# Editing a nanobody against a Chryseobacterium SMI1/KNR4 family protein

The target was an SMI1/KNR4 family protein from Chryseobacterium. The site in question spanned loops, strands and helices, and mixed many acidic side chains with aromatic and aliphatic ones.

Target sequence: MENFVTDRKEFENYKSKIKKLFPDYISFEKNSFNNNFKYFIAFDFDYIFEEIFFEGTISFLNKIKNGKLFFYTIDPSPEDYFFIHFNKYSVFELETNKNYNDFNSIVYKDPGVNTADAIGINSNEISCFSHSDDWAIIGSREWEISIVGFISLEMKEKFLNSFGDNSDIFTSIEQQVNILDDMLNFDNELKADYNELTENYQDRE

Starting binder, a 114-residue nanobody: QVQLVESGGGLVQAEGSLRLSCLVSGDGFSSNGLGWYRQAPGKQREFVARIGSRGKAEYADSVRGRFTISKDNSKKTLYLQMGSLQPEDTAVYYCRLDSDVPYWGQGTQVTVSS

Backbone model:
């Protein structure tokens, strides 16, 4: 059974959802979450493929009665790269009754023959979402940050509570940037870049 | 058009060193991540090392501590310094530009004899 979307009409529905969540997407640091999103938290991009993130997110989705988790690779392009090379789109869904081994096998599956284009290896920008319009994730390998957006404090609290003790992987954007600066010793150019990102992802009134 | 041309491969004895180069022509060298991948005969192509546009390096566990990825933006050249080479490192090595539409080089052969 093919796990990635192959049907053009189905892909267009996912693409339409992305445009609804992130209208006028330009770049990761510019915060393209639609105007309904008011609250933002961050985590290390690397967690997006990890069991801790998977388990907490599934728990959250079950709590809000949303039965599917969607992964949409923004970069590399699902149309201009993934489809051209593999005749399928770098988009998949997973029902919340699936386990981490099911997720992991999809994320690290080579989409072709003798390529290194598995989602977990090769994705630079990814969105995660459900049928709900009340939360969404966009993550960037280049920025090493993923952002969770929420339309309400209630939704943010439900999300965080679903992670239990593991909720400490989530921080404010500023805290996550400070962690990266401590690790990488940013020069002035990087400090300015990440300051722009931090300013753009402030909670909205 | 973006083109990637690998060079520096060859035959080397075990425990030896080799430096691979990847010259990138066209746009996107400085603004994108770059990586090295390898493919041994009969095996799948595997990740070796990646360097982000901001300079952070990442390595596969099998090469960590032995290989060093670097780049020179002015020369538009990606490097892989390979040390303590073993026969298991024998493969065709490919460079890759991590753009919205990624580009691959044609590869350079590295052969490590015992």
């Amino acid at each position: 059974m093919e796990n990635f979307v192959t049907d053009r009409k189905e892909f267009e529905n996912y693409k339409s959802k992305i445009k609804k969540l992130f209208p006028d997407y330009i770049s990761f640091e510019k915060n393209s979450f639609n105007n309904n999103f008011k609250y933002f938290i961050a985590f290390d991009f690397d967690y997006i493929f990890e069991e801790i993130f998977f388990e907490g997110t599934i728990s959250f989705l079950n709590k809000i009665k949303n039965g599917k988790l969607f992964f949409y690779t923004i970069d590399p392009s699902p149309e201009d790269y993934f489809f051209i090379h593999f005749n399928k789109y770098s988009v998949f869904e997973l029902e919340t009754n699936k386990n981490y081994n099911d997720f992991n096998s999809i994320v690290y599956k080579d989409p072709g023959v003798n390529t290194a284009d598995a989602i977990g290896i090769n994705s630079n920008e990814i969105s995660c979402f459900s049928h709900s319009d009340d939360w969404a994730i966009i993550g960037s390998r280049e920025w090493e940050i993923s952002i969770v957006g929420f339309i309400s404090l209630e939704m943010k609290e439900k999300f965080l509570n679903s992670f239990g003790d593991n909720s400490d992987i989530f921080t404010s954007i500023e805290q996550q940037v400070n962690i990266l600066d401590d690790m990488l010793n940013f020069d002035n150019e990087l400090k300015a870049d990440y300051n722009e990102l931090t300013e753009n992802y402030q909670d909205r009134e | 058009q973006v083109q990637l041309v690998e060079s520096g491969g060859g035959l080397v004895q075990a425990e030896g060193s080799l430096r691979l180069s990847c010259l990138v022509s066209g746009d996107g060298f400085s603004s994108n991540g770059l990586g090295w991948y390898r493919q041994a005969p009969g095996k799948q192509r595997e990740f070796v090392a990646r360097i982000g546009s901001r300079g952070k390096a990442e390595y596969a566990d099998s090469v960590r501590g032995r290989f060093t990825i670097s780049k020179d933006n002015s020369k538009k050249t990606l490097y892989l310094q390979m040390g303590s080479l073993q026969p298991e490192d024998t493969a065709v090595y490919y460079c890759r530009l991590d753009s919205d539409v990624p580009y691959w080089g044609q590869g350079t052969q590295v052969t490590v004899s015992s």

Every structure and change in binding described here was predicted by computation, and none was observed experimentally. A script chose the edits and applied them to the best design so far, called the parent. Numbering is sequential along each chain and follows no antibody scheme.

## Design 1: Ser53Arg

Ser53, in the binder's CDR2, hydrogen-bonded to target Glu142 through both backbone and side chain. The predicted verdict on Ser53Arg was strongly unfavorable, and the starting design remained the parent.

No reliable pose emerged, so there were no new contacts to inspect. Arginine might seem a natural partner for glutamate, but it was probably too long to reproduce serine's close fit.

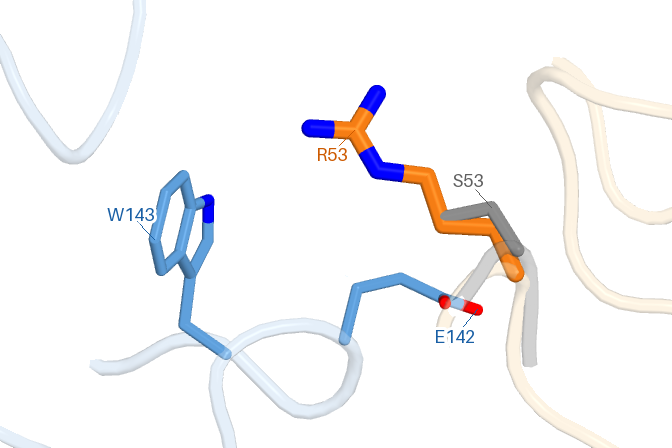
Ser53Arg beside target Glu142 and Trp143, with the old side chain gray, the new one orange and target residues blue. Dashes in these pictures mark polar contacts in a single prediction; only those that persist from model to model count as bonds in the text.

## Design 2: Ser31Thr, Ala57Ile and Asp100Thr

Binder Ser31 (CDR1) and Ala57 (CDR2) had no consistent target contacts. Asp100 (CDR3) hydrogen-bonded to target Ser77 but sat near the target's acidic Asp75 and Asp80. Under these edits, predicted affinity moved upward, and this design became the parent.

Thr100 kept the backbone bond to Ser77, rested against that residue and hydrogen-bonded to Asp75. Thr31 and Ile57 stayed out of steady contact. Elsewhere, binder Arg50 gained a hydrogen bond to target Asn122, and binder Lys56 lost touch with target Leu184. Relief of charge repulsion was a likely reason for the gain, though no edit was tested alone.

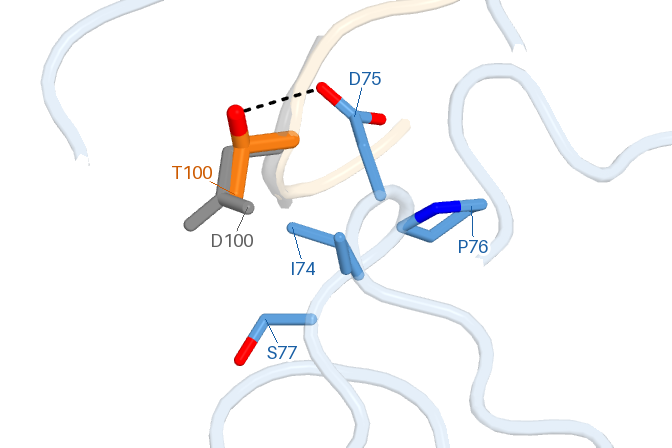
Asp100Thr with target Ile74, Asp75, Pro76 and Ser77.

## Design 3: Arg54Tyr and Pro102Trp

Arg54 in CDR2 lay against target Trp143, Leu190 and Tyr194, while Pro102 in CDR3 met target Pro76 and Tyr81. The pair of edits severely impaired modelled binding and was discarded.

The complex could not be placed with confidence. Either new ring might have crowded an existing fit, but their effects could not be separated.

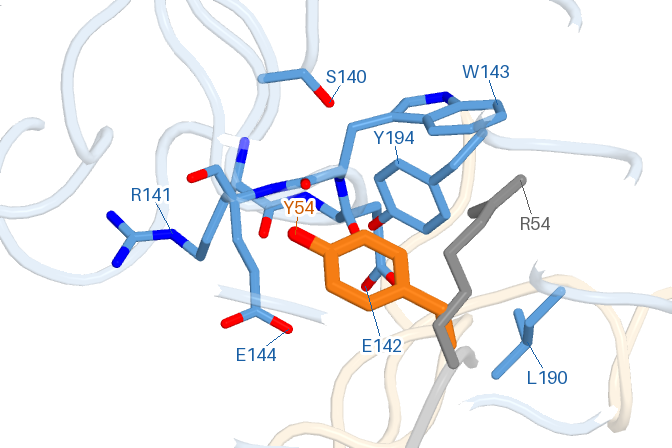
Arg54Tyr laid onto the parent's pose, near target Trp143, Leu190 and Tyr194.

## Design 4: Arg54Leu

Here binder Arg54, the partner of target Trp143, Leu190 and Tyr194, was changed alone. When it came to Arg54Leu, predicted binding got worse, so the parent stayed.

Leucine still touched Trp143 and Leu190 but no longer reached Tyr194, and binder Gln44 picked up contact with target Asp110. Arginine's length, or its positive charge on an acidic surface, may have mattered more than added hydrophobicity.

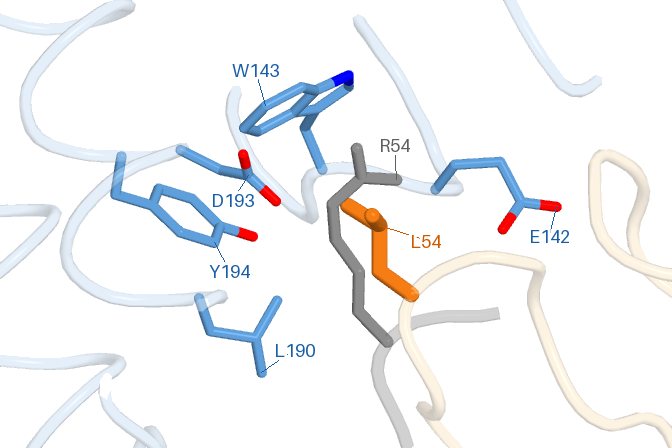
Arg54Leu with target Trp143, Leu190, Asp193 and Tyr194.

## Design 5: Lys56Tyr

Lys56 in CDR2 formed salt bridges with target Asp46 and Glu144. With Lys56Tyr, the modelled association seemed to hold at about the same level, and the edit was not carried forward.

The tyrosine lay across target Arg141, Glu142 and Glu144. Binder Gln44 again met target Asp110, while binder Arg50 lost its bond to target Asn122. The ring's packing plausibly made up for the missing salt bridges.

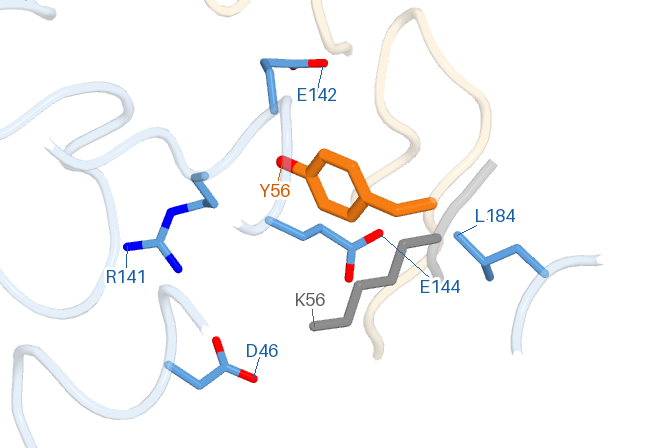
Lys56Tyr with target Asp46, Arg141, Glu142 and Glu144.

## Design 6: Arg50His, Lys56Glu and Asp98Glu

Arg50 in CDR2 hydrogen-bonded to the target's Ile121 backbone and Asn122, despite being near target Arg141. Binder Lys56 paired with target Asp46 and Glu144, and Asp98 in CDR3 made a backbone hydrogen bond to target Asn124, close to Glu142. Applied to this binder, the three edits were predicted to be highly detrimental, and none was kept.

There was no dependable pose. Glutamate at 56 would presumably turn attraction into repulsion, and histidine might fall short of arginine's partners, but neither cause was isolated.

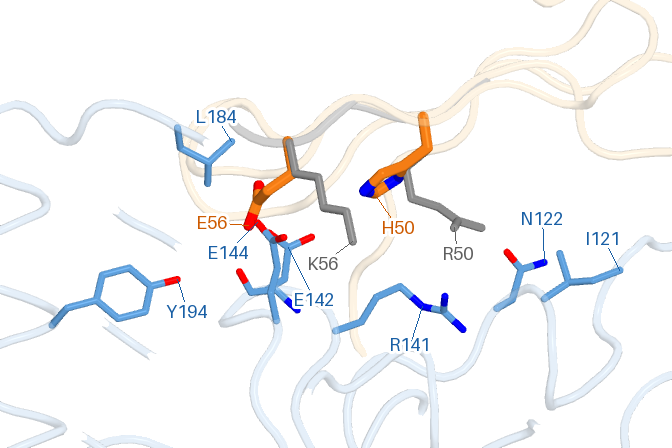
Lys56Glu and Arg50His laid onto the parent's pose, near target Ile121, Asn122, Arg141 and Glu144.

## Design 7: Arg50Gln, Gly52Tyr and Pro102Trp

Binder Arg50 reached target Ile121 and Asn122, Gly52 in CDR2 only grazed target Glu142, and binder Pro102 rested on target Pro76 and Tyr81. For this combination the prediction was very unfavorable, leaving the parent in place.

The model settled on no clear arrangement. Both designs containing Pro102Trp had now fared badly, which cast suspicion on it, although losing Arg50 or adding a ring at 52 could also have been responsible.

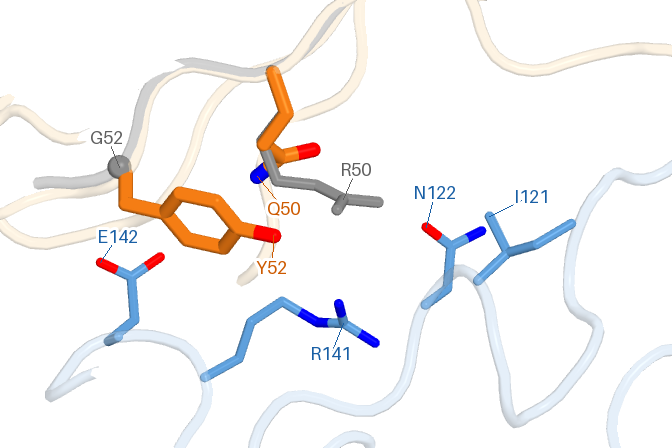
Arg50Gln and Gly52Tyr laid onto the parent's pose, near target Ile121, Asn122, Arg141 and Glu142.

## Design 8: Thr100His

Binder Thr100 hydrogen-bonded to target Asp75 and held target Ser77 through packing and a backbone bond. Under Thr100His, computed affinity rose, making this the new parent.

Histidine kept the Ser77 contacts but showed no bond to Asp75 in this model. Framework Gln44 gained contact with target Asp110 and a hydrogen bond to the target's Thr115 backbone. The local contacts did not explain the gain, although histidine, like threonine, offered polarity without a negative charge.

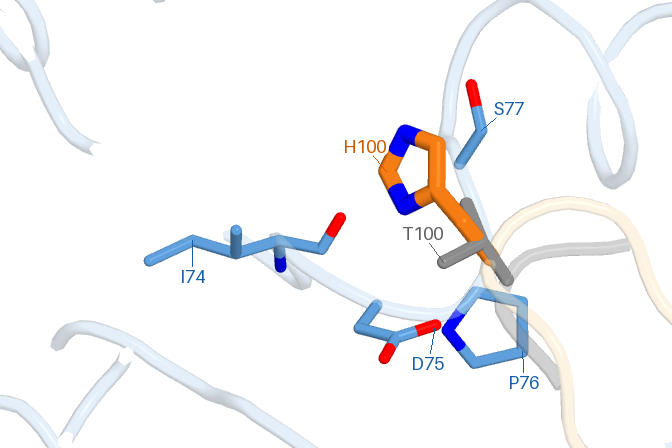
Thr100His with target Ile74, Asp75, Pro76 and Ser77.

## Design 9: Gly52Thr, Arg54Gly and Ser99Tyr

Binder Gly52 brushed target Glu142, binder Arg54 leaned on target Trp143 and Leu190, and Ser99 in CDR3 hardly reached target Asp75. Together the edits greatly weakened predicted binding and were dropped.

No trustworthy pose resulted. Removing the side chain at 54 probably contributed, since even leucine had been costly there, but the other edits could not be cleared.

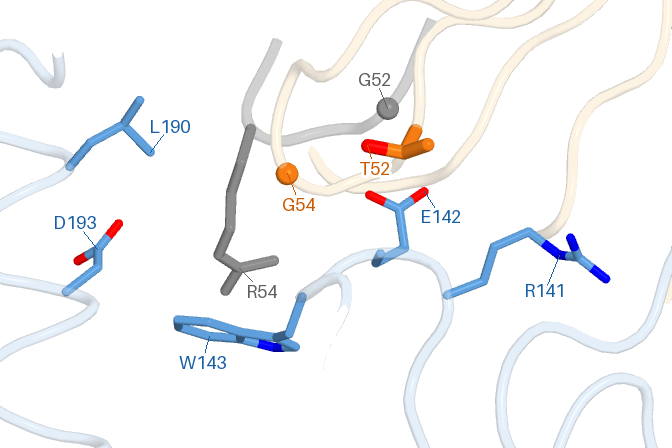
Arg54Gly and Gly52Thr laid onto the parent's pose, near target Glu142, Trp143 and Leu190.

## Design 10: Arg96Tyr and His100Tyr

In CDR3, Arg96 formed a salt bridge with target Asp117 and touched target Asn122, while His100 held target Ser77. With tyrosine at both positions, the modelled association seemed to deteriorate sharply, and the parent was retained.

The new contacts could not be assigned reliably. Loss of the salt bridge was a plausible cause, with any cost at 100 unknown.

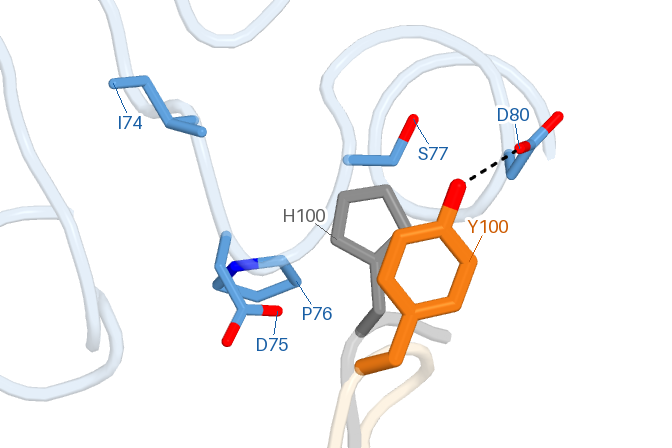
His100Tyr with target Asp75, Pro76, Ser77 and Asp80.

## Design 11: Arg96Phe

This edit alone replaced binder Arg96, the partner of target Asp117 and Asn122. Applied to the parent, Arg96Phe was predicted to be very damaging to binding and was not adopted.

A single change was enough to leave the pose uncertain. Phenylalanine has bulk but no charge or side-chain hydrogen-bond donors, which suggested that the pairing with Asp117 anchored the interface.

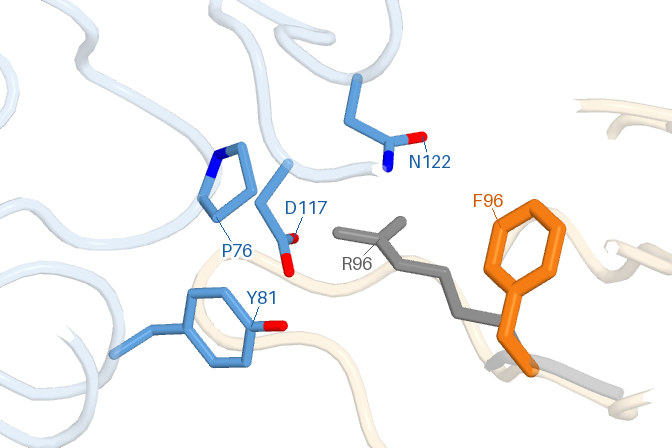
Arg96Phe laid onto the parent's pose, near target Pro76, Tyr81, Asp117 and Asn122.

## Design 12: Arg50Ile and Ser53Gly

Binder Arg50 bonded to the target's Ile121 backbone near Arg141, and binder Ser53 bonded to target Glu142. The computed effect of the two edits was strongly unfavorable, so neither was kept.

No convincing complex was found. Both edits removed hydrogen-bonding side chains, which may have outweighed any relief from separating the binder's arginine from the target's.

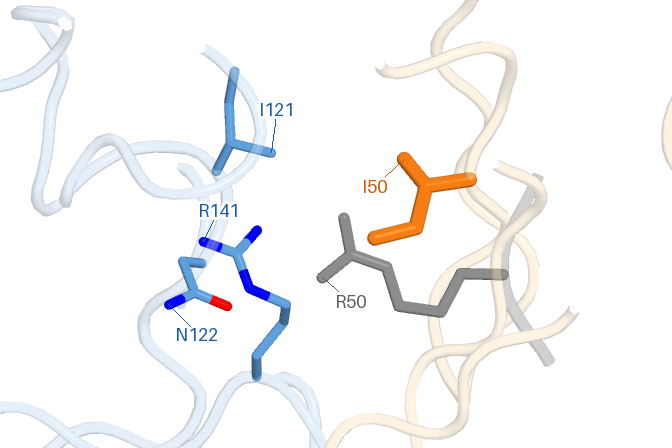
Arg50Ile with target Ile121, Asn122 and Arg141.

## Design 13: Gly33Asp, Lys56Leu and Val101Asp

Gly33 in CDR1 made a backbone hydrogen bond to target Glu142, binder Lys56 paired with target Glu144, and Val101 in CDR3 touched target Asp80. Under these edits, predicted affinity fell steeply, and the parent stood.

The pose was unresolved. Since tyrosine had been tolerated at 56, the likelier culprits were the aspartates, each introduced beside an acidic target residue.

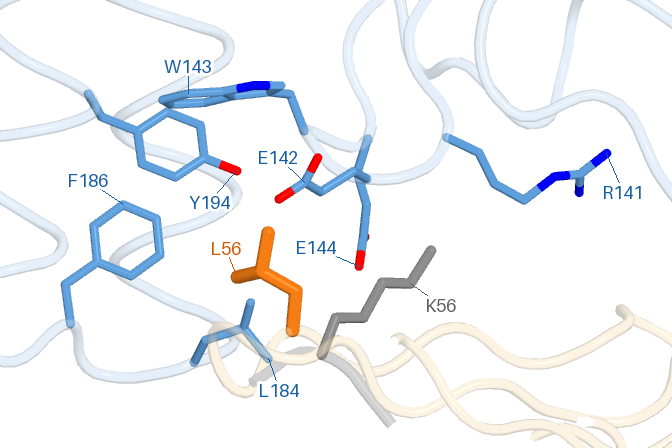
Lys56Leu with target Arg141, Glu142, Glu144 and Leu184.

## Design 14: Asn32Lys, Arg96Tyr and Ser99His

Binder Asn32 (CDR1) and Ser99 made only glancing contact with target Glu142 and Asp75, respectively, whereas binder Arg96 bridged to target Asp117. This set badly impaired computed binding and was set aside.

Again there was no credible pose. The result matched the other replacements of Arg96, and a lysine added elsewhere apparently could not compensate.

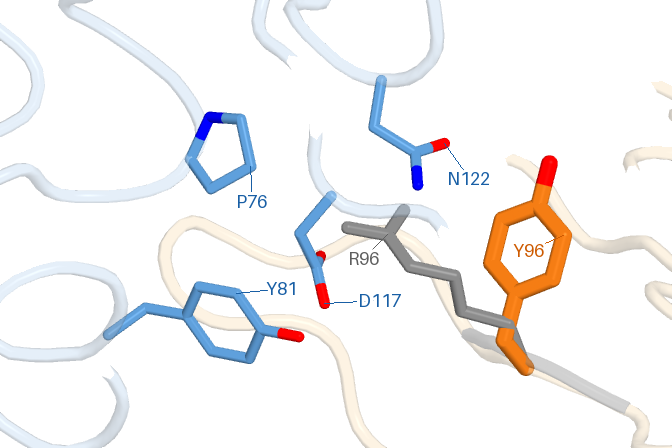
Arg96Tyr laid onto the parent's pose, near target Pro76, Tyr81, Asp117 and Asn122.

## Design 15: Thr31Ser and Gly52Leu

Binder Thr31, here returned to serine, had no lasting target contact, and binder Gly52 only skimmed target Glu142. When it came to these edits, predicted binding got better, and both were kept.

Leu52 settled against target Arg141, Glu142 and Glu144, while Ser31 still had no steady partner. Binder Arg96 gained a hydrogen bond to target Asn122, although binder Glu58 came near the like-charged target Asp46. Leucine probably filled unused space, but it was not tested alone. Tyrosine and threonine at 52 had appeared only in poor designs with other edits, so their own effects remained unclear.

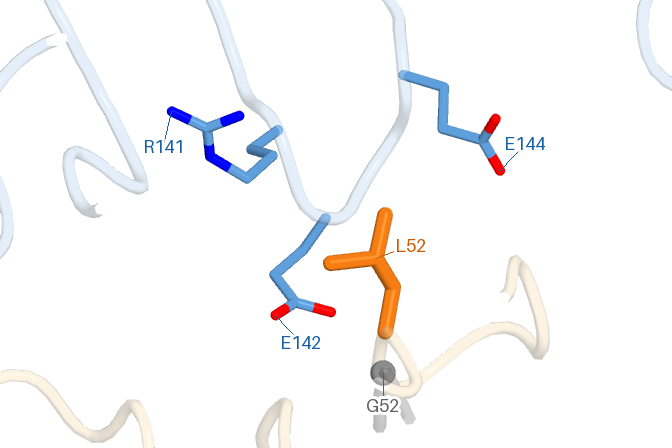
Gly52Leu with target Arg141, Glu142 and Glu144.

## The resulting binder

Design 15 was the best overall, differing from the start by Gly52Leu, Ala57Ile and Asp100His. Its predicted binding was far better than the starting design's, with moderate confidence in the modelled interface.

Final sequence: QVQLVESGGGLVQAEGSLRLSCLVSGDGFSSNGLGWYRQAPGKQREFVARILSRGKIEYADSVRGRFTISKDNSKKTLYLQMGSLQPEDTAVYYCRLDSHVPYWGQGTQVTVSS

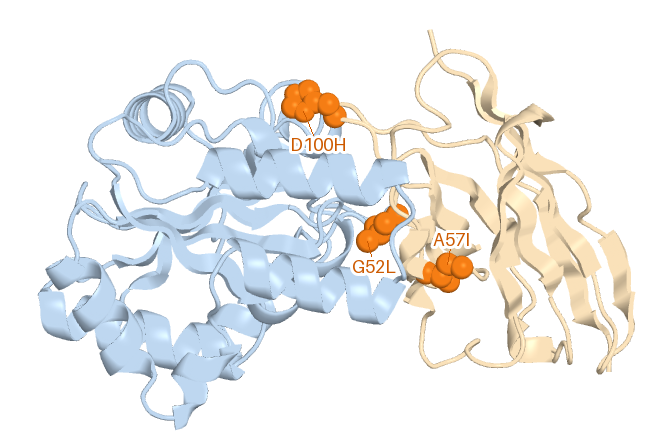
The final complex, with the target pale blue, the binder pale orange and side chains that differ from the start as orange spheres.

## What this target wants from a binder

The predictions favored arginine at binder position 96, paired with target Asp117, and a small hydrogen-bonding serine at 53, facing target Glu142. They preferred long arginine to leucine at 54, against target Trp143, Leu190 and Tyr194. Binder Gly33, Arg50 and Pro102 also looked worth preserving, though they were only changed in combinations. Framework residues Tyr37, Arg45 and Trp104 contacted the target too, but were never edited.

The predicted gains came with leucine at 52 and a polar, non-acidic residue at 100, preferably histidine, which hydrogen-bonded to target Asp75 in the final model. Position 56 accepted lysine or tyrosine. The predictions argued against aromatics at 96, arginine at 53 and, less directly, tryptophan at 102 or negative charges beside the target's Asp75, Asp80, Glu142 and Glu144.